The starting design was an 86-residue minibinder that lay with its second helix across the helices and strands of a putative quinol monooxygenase from Kiloniellaceae.

Target sequence: MLWISAGIEVQDHAEIERARTELEKLVAATQHEPDCFKFEILQNIEKPQCFTLWECWADADALKAHFETTHTKAYLALGLTEVNYIERLESCAGGAMEQAA

Starting design: QQQSSSSASEALRAKYRSKLKQAKSTFKAAKARYERSKANGDDGGGDDAKELKKALKEYKEARTEYIVLLRLGFDDEEDLLSFLQQ

This is the structural model for those sequences.
């Protein structure tokens, strides 16, 4: 499983409400991807232009397929947000997550 | 004997981050020129509008490249470019 933690930031403050709406559409459409296990987008309370993505994918191929979808391409084409950070993560080496699968 | 793949990956990320930063700067400059032309009563003269459209396209492309590089974790530019050209 591939976990993603990412921060994104709306560049034009006049676009914050639009970006929230478009991100909601992206979340809803992404739920239909069969190898997407988690795709959540959360808005920063103190910095409303900032959003956190919390994602879990079956593997790197699942994430590759996500970039090929029309809903992902449509969001990226709007050009509303930039990436502040991305962390590619795996479960801790305690073995408990492997057993929970 | 440590693997040096983290050094190559860091260099590749730095390259594409720099490309994105440059494209953003060009876009902001083109946007400011276009908006000042509009505020001065120009009808948006074709050159400023054309430069803004070009700069915006390049900025969006650089952003997508950087997002893909980071999310998919490419270590090799050839692999990144091959994926982007699909």
């Amino acid at each position: 499983m591939l976990w993603i933690s990412a921060g994104i930031e709306v560049q034009d403050h006049a676009e914050i409400e639009r970006a929230r709406t478009e991100l909601e559409k992206l979340v809803a459409a992404t739920q239909h991807e069969p190898d997407c296990f988690k795709f959540e987008i959360l808005q920063n309370i103190e910095k409303p232009q900032c959003f956190t993505l919390w994602e879990c994918w079956a593997d790197a191929d699942a994430l590759k397929a996500h970039f090929e979808t029309t809903h992902t391409k449509a969001y990226l084409a709007l050009g509303l947000t930039e990436v502040n950070y991305i962390e590619r993560l795996e479960s801790c080496a305690g073995g408990a997550m492997e057993q929970a699968a | 004997q440590q693997q040096s793949s983290s050094s190559a990956s860091e260099a590749l990320r730095a390259k594409y981050r720099s490309k994105l930063k440059q494209a953003k700067s060009t876009f902001k400059a083109a946007k400011a020129r276009y908006e000042r032309s509009k505020a001065n009563g120009d009808d948006g003269g074709g050159d400023d509008a054309k430069e803004l459209k070009k700069a915006l396209k390049e900025y969006k492309e650089a952003r997508t490249e950087y997002i893909v590089l980071l999310r998919l974790g490419f270590d090799d530019e050839e692999d990144l470019l091959s994926f982007l050209q699909q």

All structures and binding outcomes here came from computation, and none was measured.

On binder helix 2, Ile67, Val68, Leu70, Arg71 and Leu72 covered a hydrophobic patch formed by target Leu63, Phe67, Leu76, Val83 and Ile86. Binder Lys24, Tyr59 and Arg63 gathered around target Glu82, while Phe83 on binder helix 3 rested against target Lys64. Each candidate carried mutations in the binder and was compared with the reference, the best design up to that point.

Gly73Tyr made predicted binding much weaker. The loop glycine had only grazed target Arg88, and the tyrosine candidate could not be placed reliably. The turn after helix 2 may have had too little room for a ring.

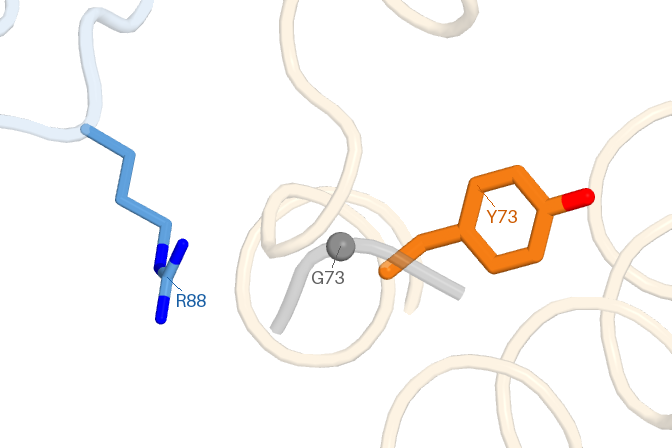
Gly73Tyr beside target Arg88, with the old side chain in gray, the new in orange and target residues in blue. Here and below, any dashes link polar atoms that lie close in one sampled model; the description keeps to bonds found in a majority of the models.

With Ile67Met + Leu70Val + Gly73Val, predicted binding was much weaker. Binder Ile67 had touched target Phe67, Leu76 and Val83, and binder Leu70 had met target Ile86. No dependable pose emerged, so disturbed packing could not be distinguished from strain caused by a branched residue in the loop.

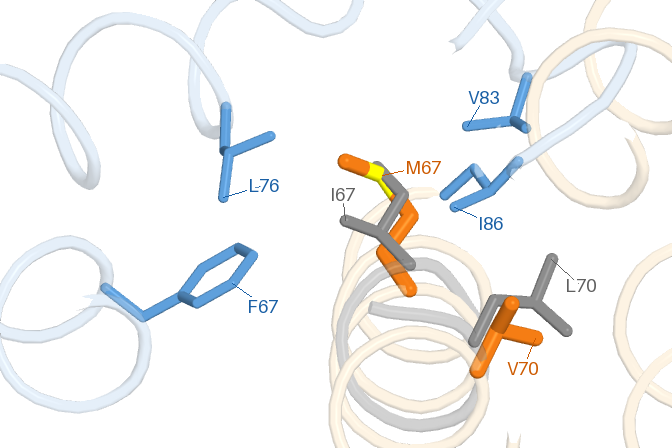
Ile67Met + Leu70Val overlaid on the earlier pose, with target Phe67, Leu76, Val83 and Ile86.

Lys60Glu + Leu72Val + Phe83Glu also gave much weaker predicted binding. Binder Lys60 had hydrogen-bonded to the backbone of target Ala77, while binder Leu72 and Phe83 had leaned on target Lys64. Lost hydrophobic surface or added negative charge could have been responsible, but the modelled complex was too uncertain to tell.

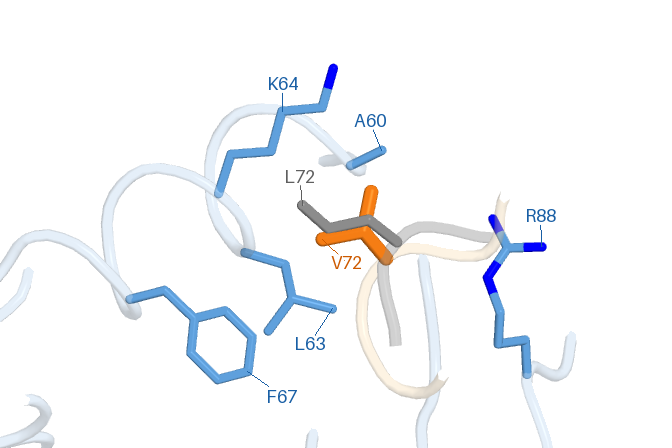
Leu72Val among target Ala60, Leu63, Lys64, Phe67 and Arg88.

Leu72Phe + Gly73Ala + Gln86Ala left predicted binding about the same, and the starting design remained the reference. The phenylalanine kept leucine's contacts with target Leu63 and Lys64, binder Ala73 met target Arg88, and the terminal glutamine gave up only glancing contacts. In this combination, the loop accepted a small side chain.

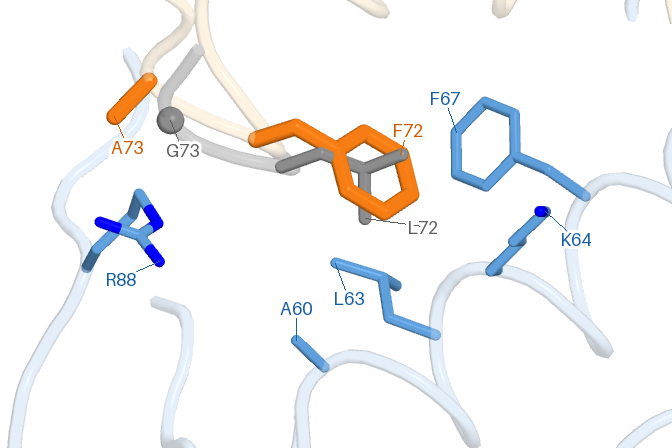
Leu72Phe + Gly73Ala near target Leu63, Lys64, Phe67 and Arg88.

Arg71Met made predicted binding much stronger and became the reference. The arginine on helix 2 had formed a salt bridge with target Glu55 while lying against target Leu63, Phe67 and Ile86. Methionine gave up the bridge and Leu63, reached target Ile4, and kept the other packing and a backbone hydrogen bond to target Arg88. Binder Tyr66 and Phe83 also gained contacts with target Val83 and Glu68, respectively. Burying a charge in this largely nonpolar site had probably cost more than the salt bridge repaid.

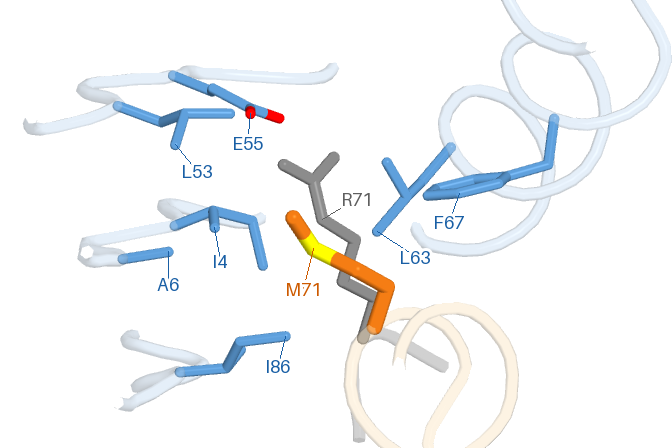
Arg71Met among target Ile4, Ala6, Leu53, Glu55, Leu63, Phe67 and Ile86.

For Glu58Val + Tyr66Arg, predicted binding was stronger, and both helix 2 mutations were carried forward. Arginine retained tyrosine's packing against target Val83 and added a hydrogen bond to its backbone. Binder Thr64 gained a bond to the backbone of target Leu76, although binder Lys24 lost its polar links to target Gln11 and Glu82. The new backbone bonds plausibly helped, but an indirect effect of position 58, which made no lasting target contact, could not be excluded.

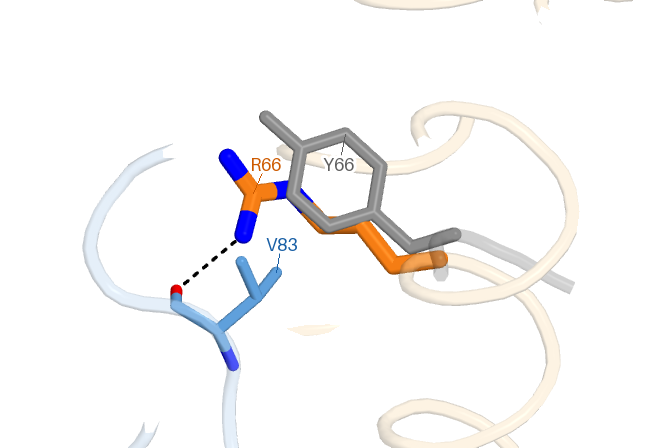
Tyr66Arg beside target Val83.

Phe83Tyr produced much weaker predicted binding. On helix 3, phenylalanine had lain against target Lys64, Phe67 and Glu68, whereas tyrosine reached only Lys64. Binder Arg63 also lost its salt bridge to target Glu82, though binder Lys24 recovered one. The added hydroxyl may have kept the ring from settling against the target helix.

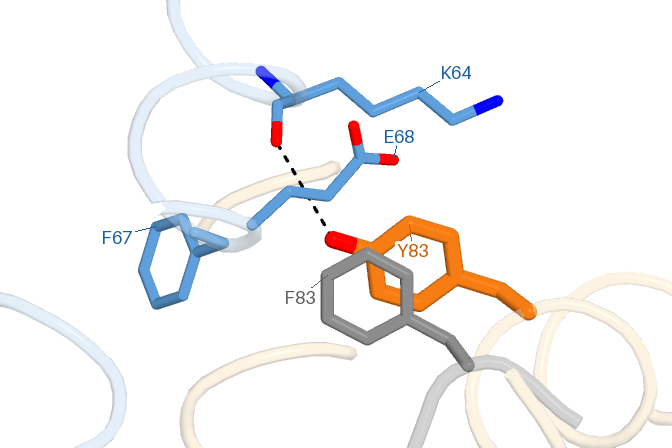
Phe83Tyr with target Lys64, Phe67 and Glu68.

Predicted binding for Lys60Phe + Thr64Arg + Leu70Phe was much weaker. Binder position 60 traded a salt bridge with target Glu15 for packing against target Leu78, and binder Phe70 still met target Ile86. Arginine at 64 lost threonine's hydrogen bond and packing with target Leu76, which also slipped away from binder Ile67. Uncovering Leu76 was a plausible cause, though no mutation was tested alone.

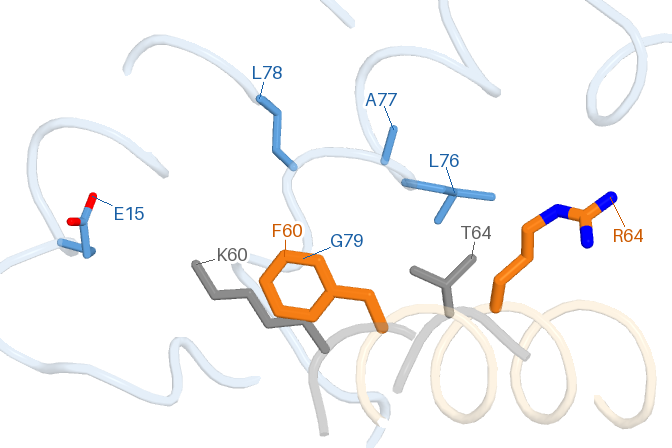
Lys60Phe + Thr64Arg near target Glu15, Leu76, Ala77, Leu78 and Gly79.

Lys21Gln + Arg66Tyr + Ile67Phe made little difference to predicted binding and was not kept. The new ring at 67 extended to target Ile8, Leu53 and Ile86, while binder Gln21 only brushed target Glu82. However, position 66 lost its hydrogen bond to the target Val83 backbone, and binder Arg63 lost its salt bridge. Better packing and lost polar contacts may have cancelled out.

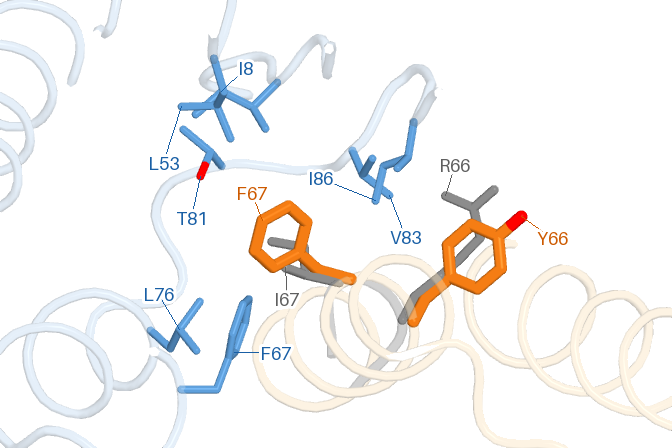
Arg66Tyr + Ile67Phe with target Ile8, Leu53, Phe67, Leu76, Val83 and Ile86.

After Gly45Asn, predicted binding was essentially unchanged, and the reference stood. Neither residue at this binder loop position engaged the target.

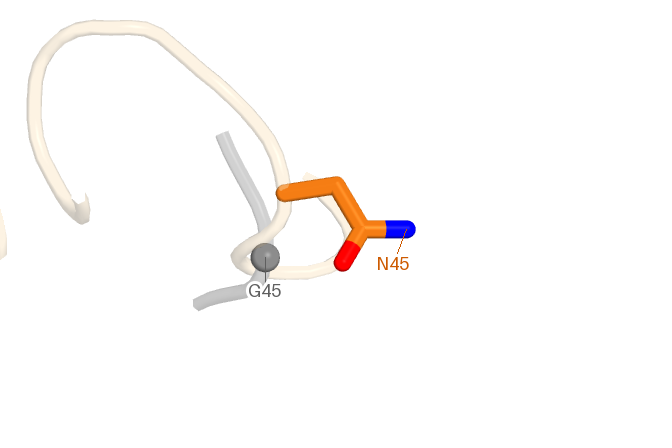
Gly45Asn, with no target residue near enough to draw.

Phe83Trp roughly matched the reference in predicted binding and was not adopted. Tryptophan held on to target Phe67 and Glu68 and exchanged target Lys64 for Lys73. Since this larger ring was tolerated, size alone seemed unlikely to explain the tyrosine result.

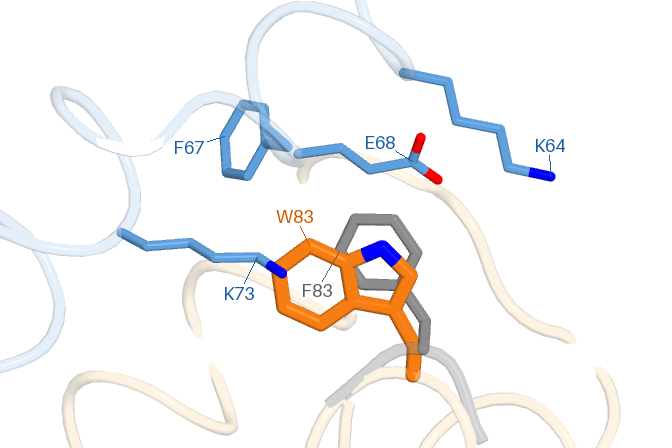
Phe83Trp with target Lys64, Phe67, Glu68 and Lys73.

Tyr59His + Gln86Ala led to weaker predicted binding. The tyrosine on helix 2 had hydrogen-bonded to and rested against target Glu82, which the shorter histidine scarcely reached. Binder Thr64 also lost its bond to target Leu76. Position 59 was the likelier cause, since Gln86Ala altered only marginal contacts and had appeared in a neutral candidate.

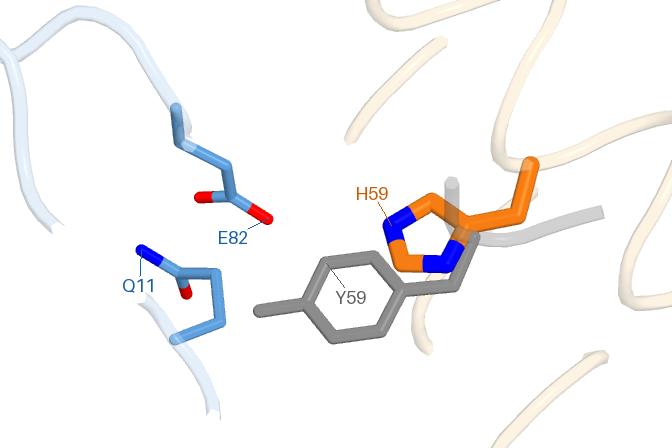
Tyr59His beside target Gln11 and Glu82.

With Ile67Ala + Leu72Thr, predicted binding became much weaker. Alanine lost nearly all of isoleucine's packing against target Phe67, Leu76 and Val83. Threonine lost target Leu63, although its backbone bonded to target Arg88. Together, the smaller side chains probably left the hydrophobic patch underfilled.

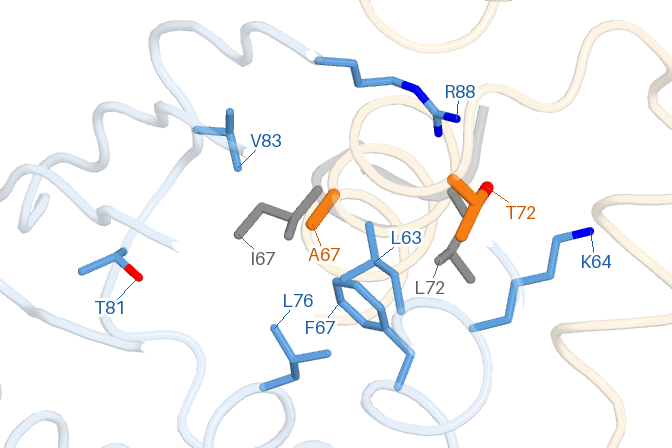
Ile67Ala + Leu72Thr with target Leu63, Lys64, Phe67, Leu76, Val83 and Arg88.

Lys31Arg + Arg63Met + Ile67Phe gave stronger predicted binding and became the reference. Binder Phe67 kept isoleucine's partners and added target Ile8. Methionine at 63 lay against target Gly79 and Glu82 without arginine's polar bonds, while binder Lys24 regained its links to target Gln11 and Glu82. Position 31 stayed off the interface, and some packing was lost at binder positions 66, 70 and 71. The ring may have paid off here because binder Arg66 was retained, but its share of the gain was not isolated.

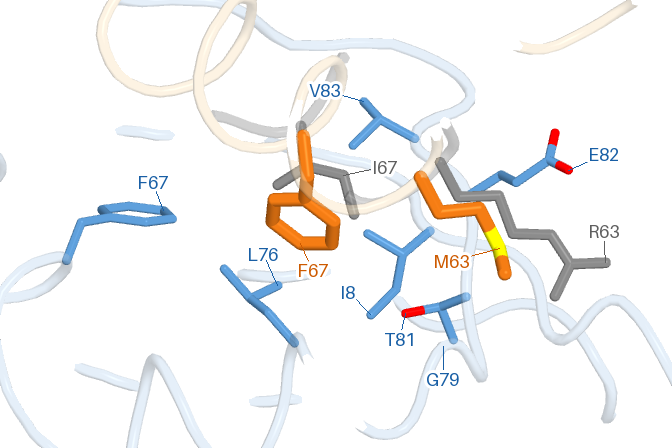
Arg63Met + Ile67Phe among target Ile8, Phe67, Leu76, Gly79, Glu82 and Val83.

Predicted binding was much weaker for Phe67Arg + Leu70Phe. No trustworthy pose remained to inspect. Arginine replaced the ring facing target Ile8, Phe67, Leu76 and Val83, where a charge was probably costly, though extra bulk at binder position 70 may have contributed.

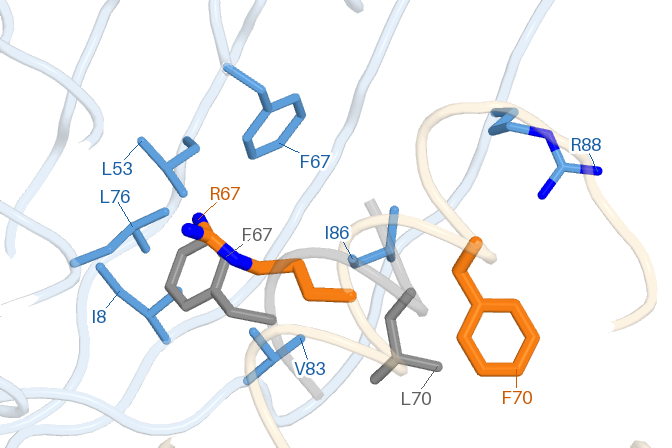
Phe67Arg + Leu70Phe with target Ile8, Phe67, Leu76, Val83, Ile86 and Arg88.

Phe67Gln + Leu72Ala resulted in weaker predicted binding. Glutamine still touched target Leu76 and Val83 but lost target Ile8 and Phe67, and alanine no longer reached target Leu63 or Lys64. New contacts from binder Tyr59 and Phe74 apparently could not replace that hydrophobic cover.

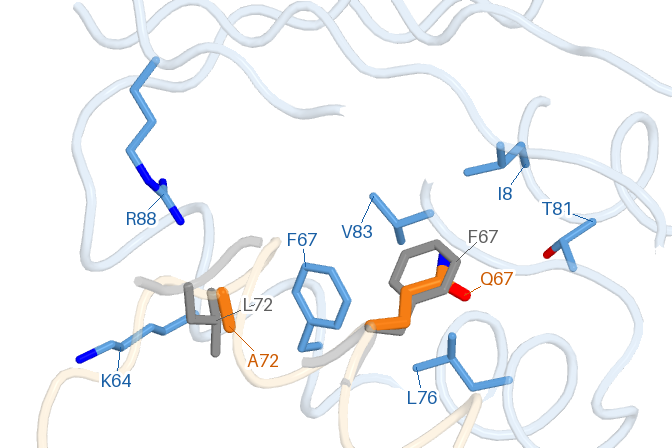
Phe67Gln + Leu72Ala near target Ile8, Lys64, Phe67, Leu76 and Val83.

Ser9Gly + Ser25Ala had no appreciable effect on predicted binding and was set aside. Both helix 1 positions lacked stable target contacts before and after.

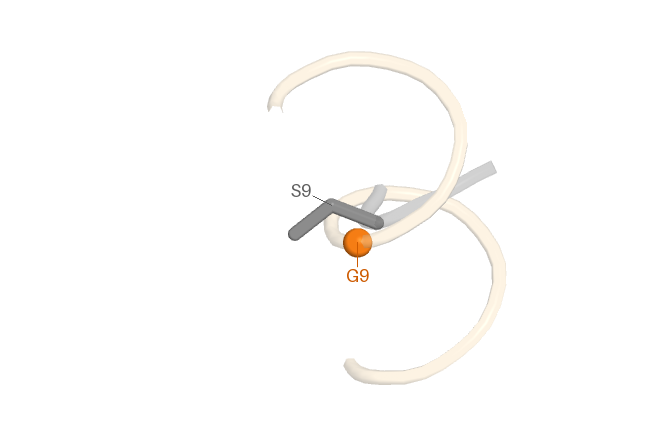
Ser9Gly, with no target residue in drawing range.

For Ser5Asn + Ser7Pro, predicted binding stayed level, and the reference was retained. These positions lay near the start of helix 1, clear of the interface.

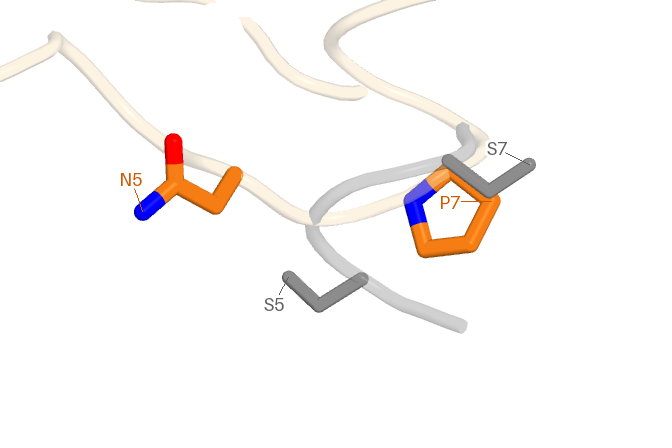
Ser5Asn + Ser7Pro, with the old binder overlaid on the new pose and no target residue nearby.

Ser7Pro alone likewise left predicted binding about where it was. Neither residue engaged the target. Binder Met71 lost a contact with target Ala6, without evident cost.

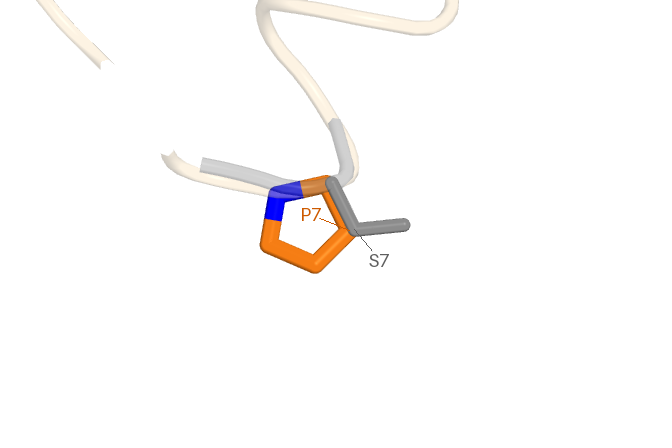
Ser7Pro, with no target residue close enough to show.

The best design overall carried Lys31Arg + Glu58Val + Arg63Met + Tyr66Arg + Ile67Phe + Arg71Met. Its predicted binding was much stronger than that of the starting design, and its interface was modelled with confidence.

Final design: QQQSSSSASEALRAKYRSKLKQAKSTFKAARARYERSKANGDDGGGDDAKELKKALKVYKEAMTERFVLLMLGFDDEEDLLSFLQQ

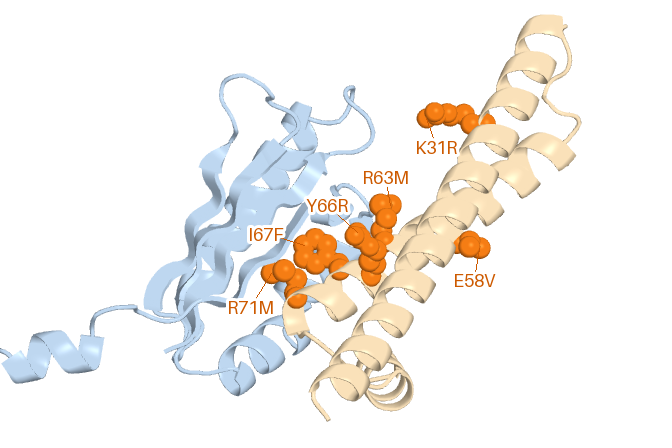
The final complex, with the target in pale blue, the binder in pale orange and side chains that differ from the start as orange spheres.

The predictions favored a nonpolar face on binder helix 2 over the patch around target Phe67. The clearest preference was for methionine over arginine at binder position 71, even at the price of a salt bridge. Substantial hydrophobic side chains suited binder positions 67 and 72, with phenylalanine or tryptophan at 83. Around that core, the favored design placed binder Lys24, Tyr59 and Met63 against target Glu82, and used binder Thr64 and Arg66 to hydrogen-bond to the target backbone at Leu76 and Val83.

The predictions disfavored tyrosine at binder positions 73 and 83. On evidence from combined mutations only, they also argued against small, polar or charged residues at 67, shrinking Leu72, and replacing Tyr59, Thr64 or Leu70. Candidates mutated only away from the interface offered no predicted gain.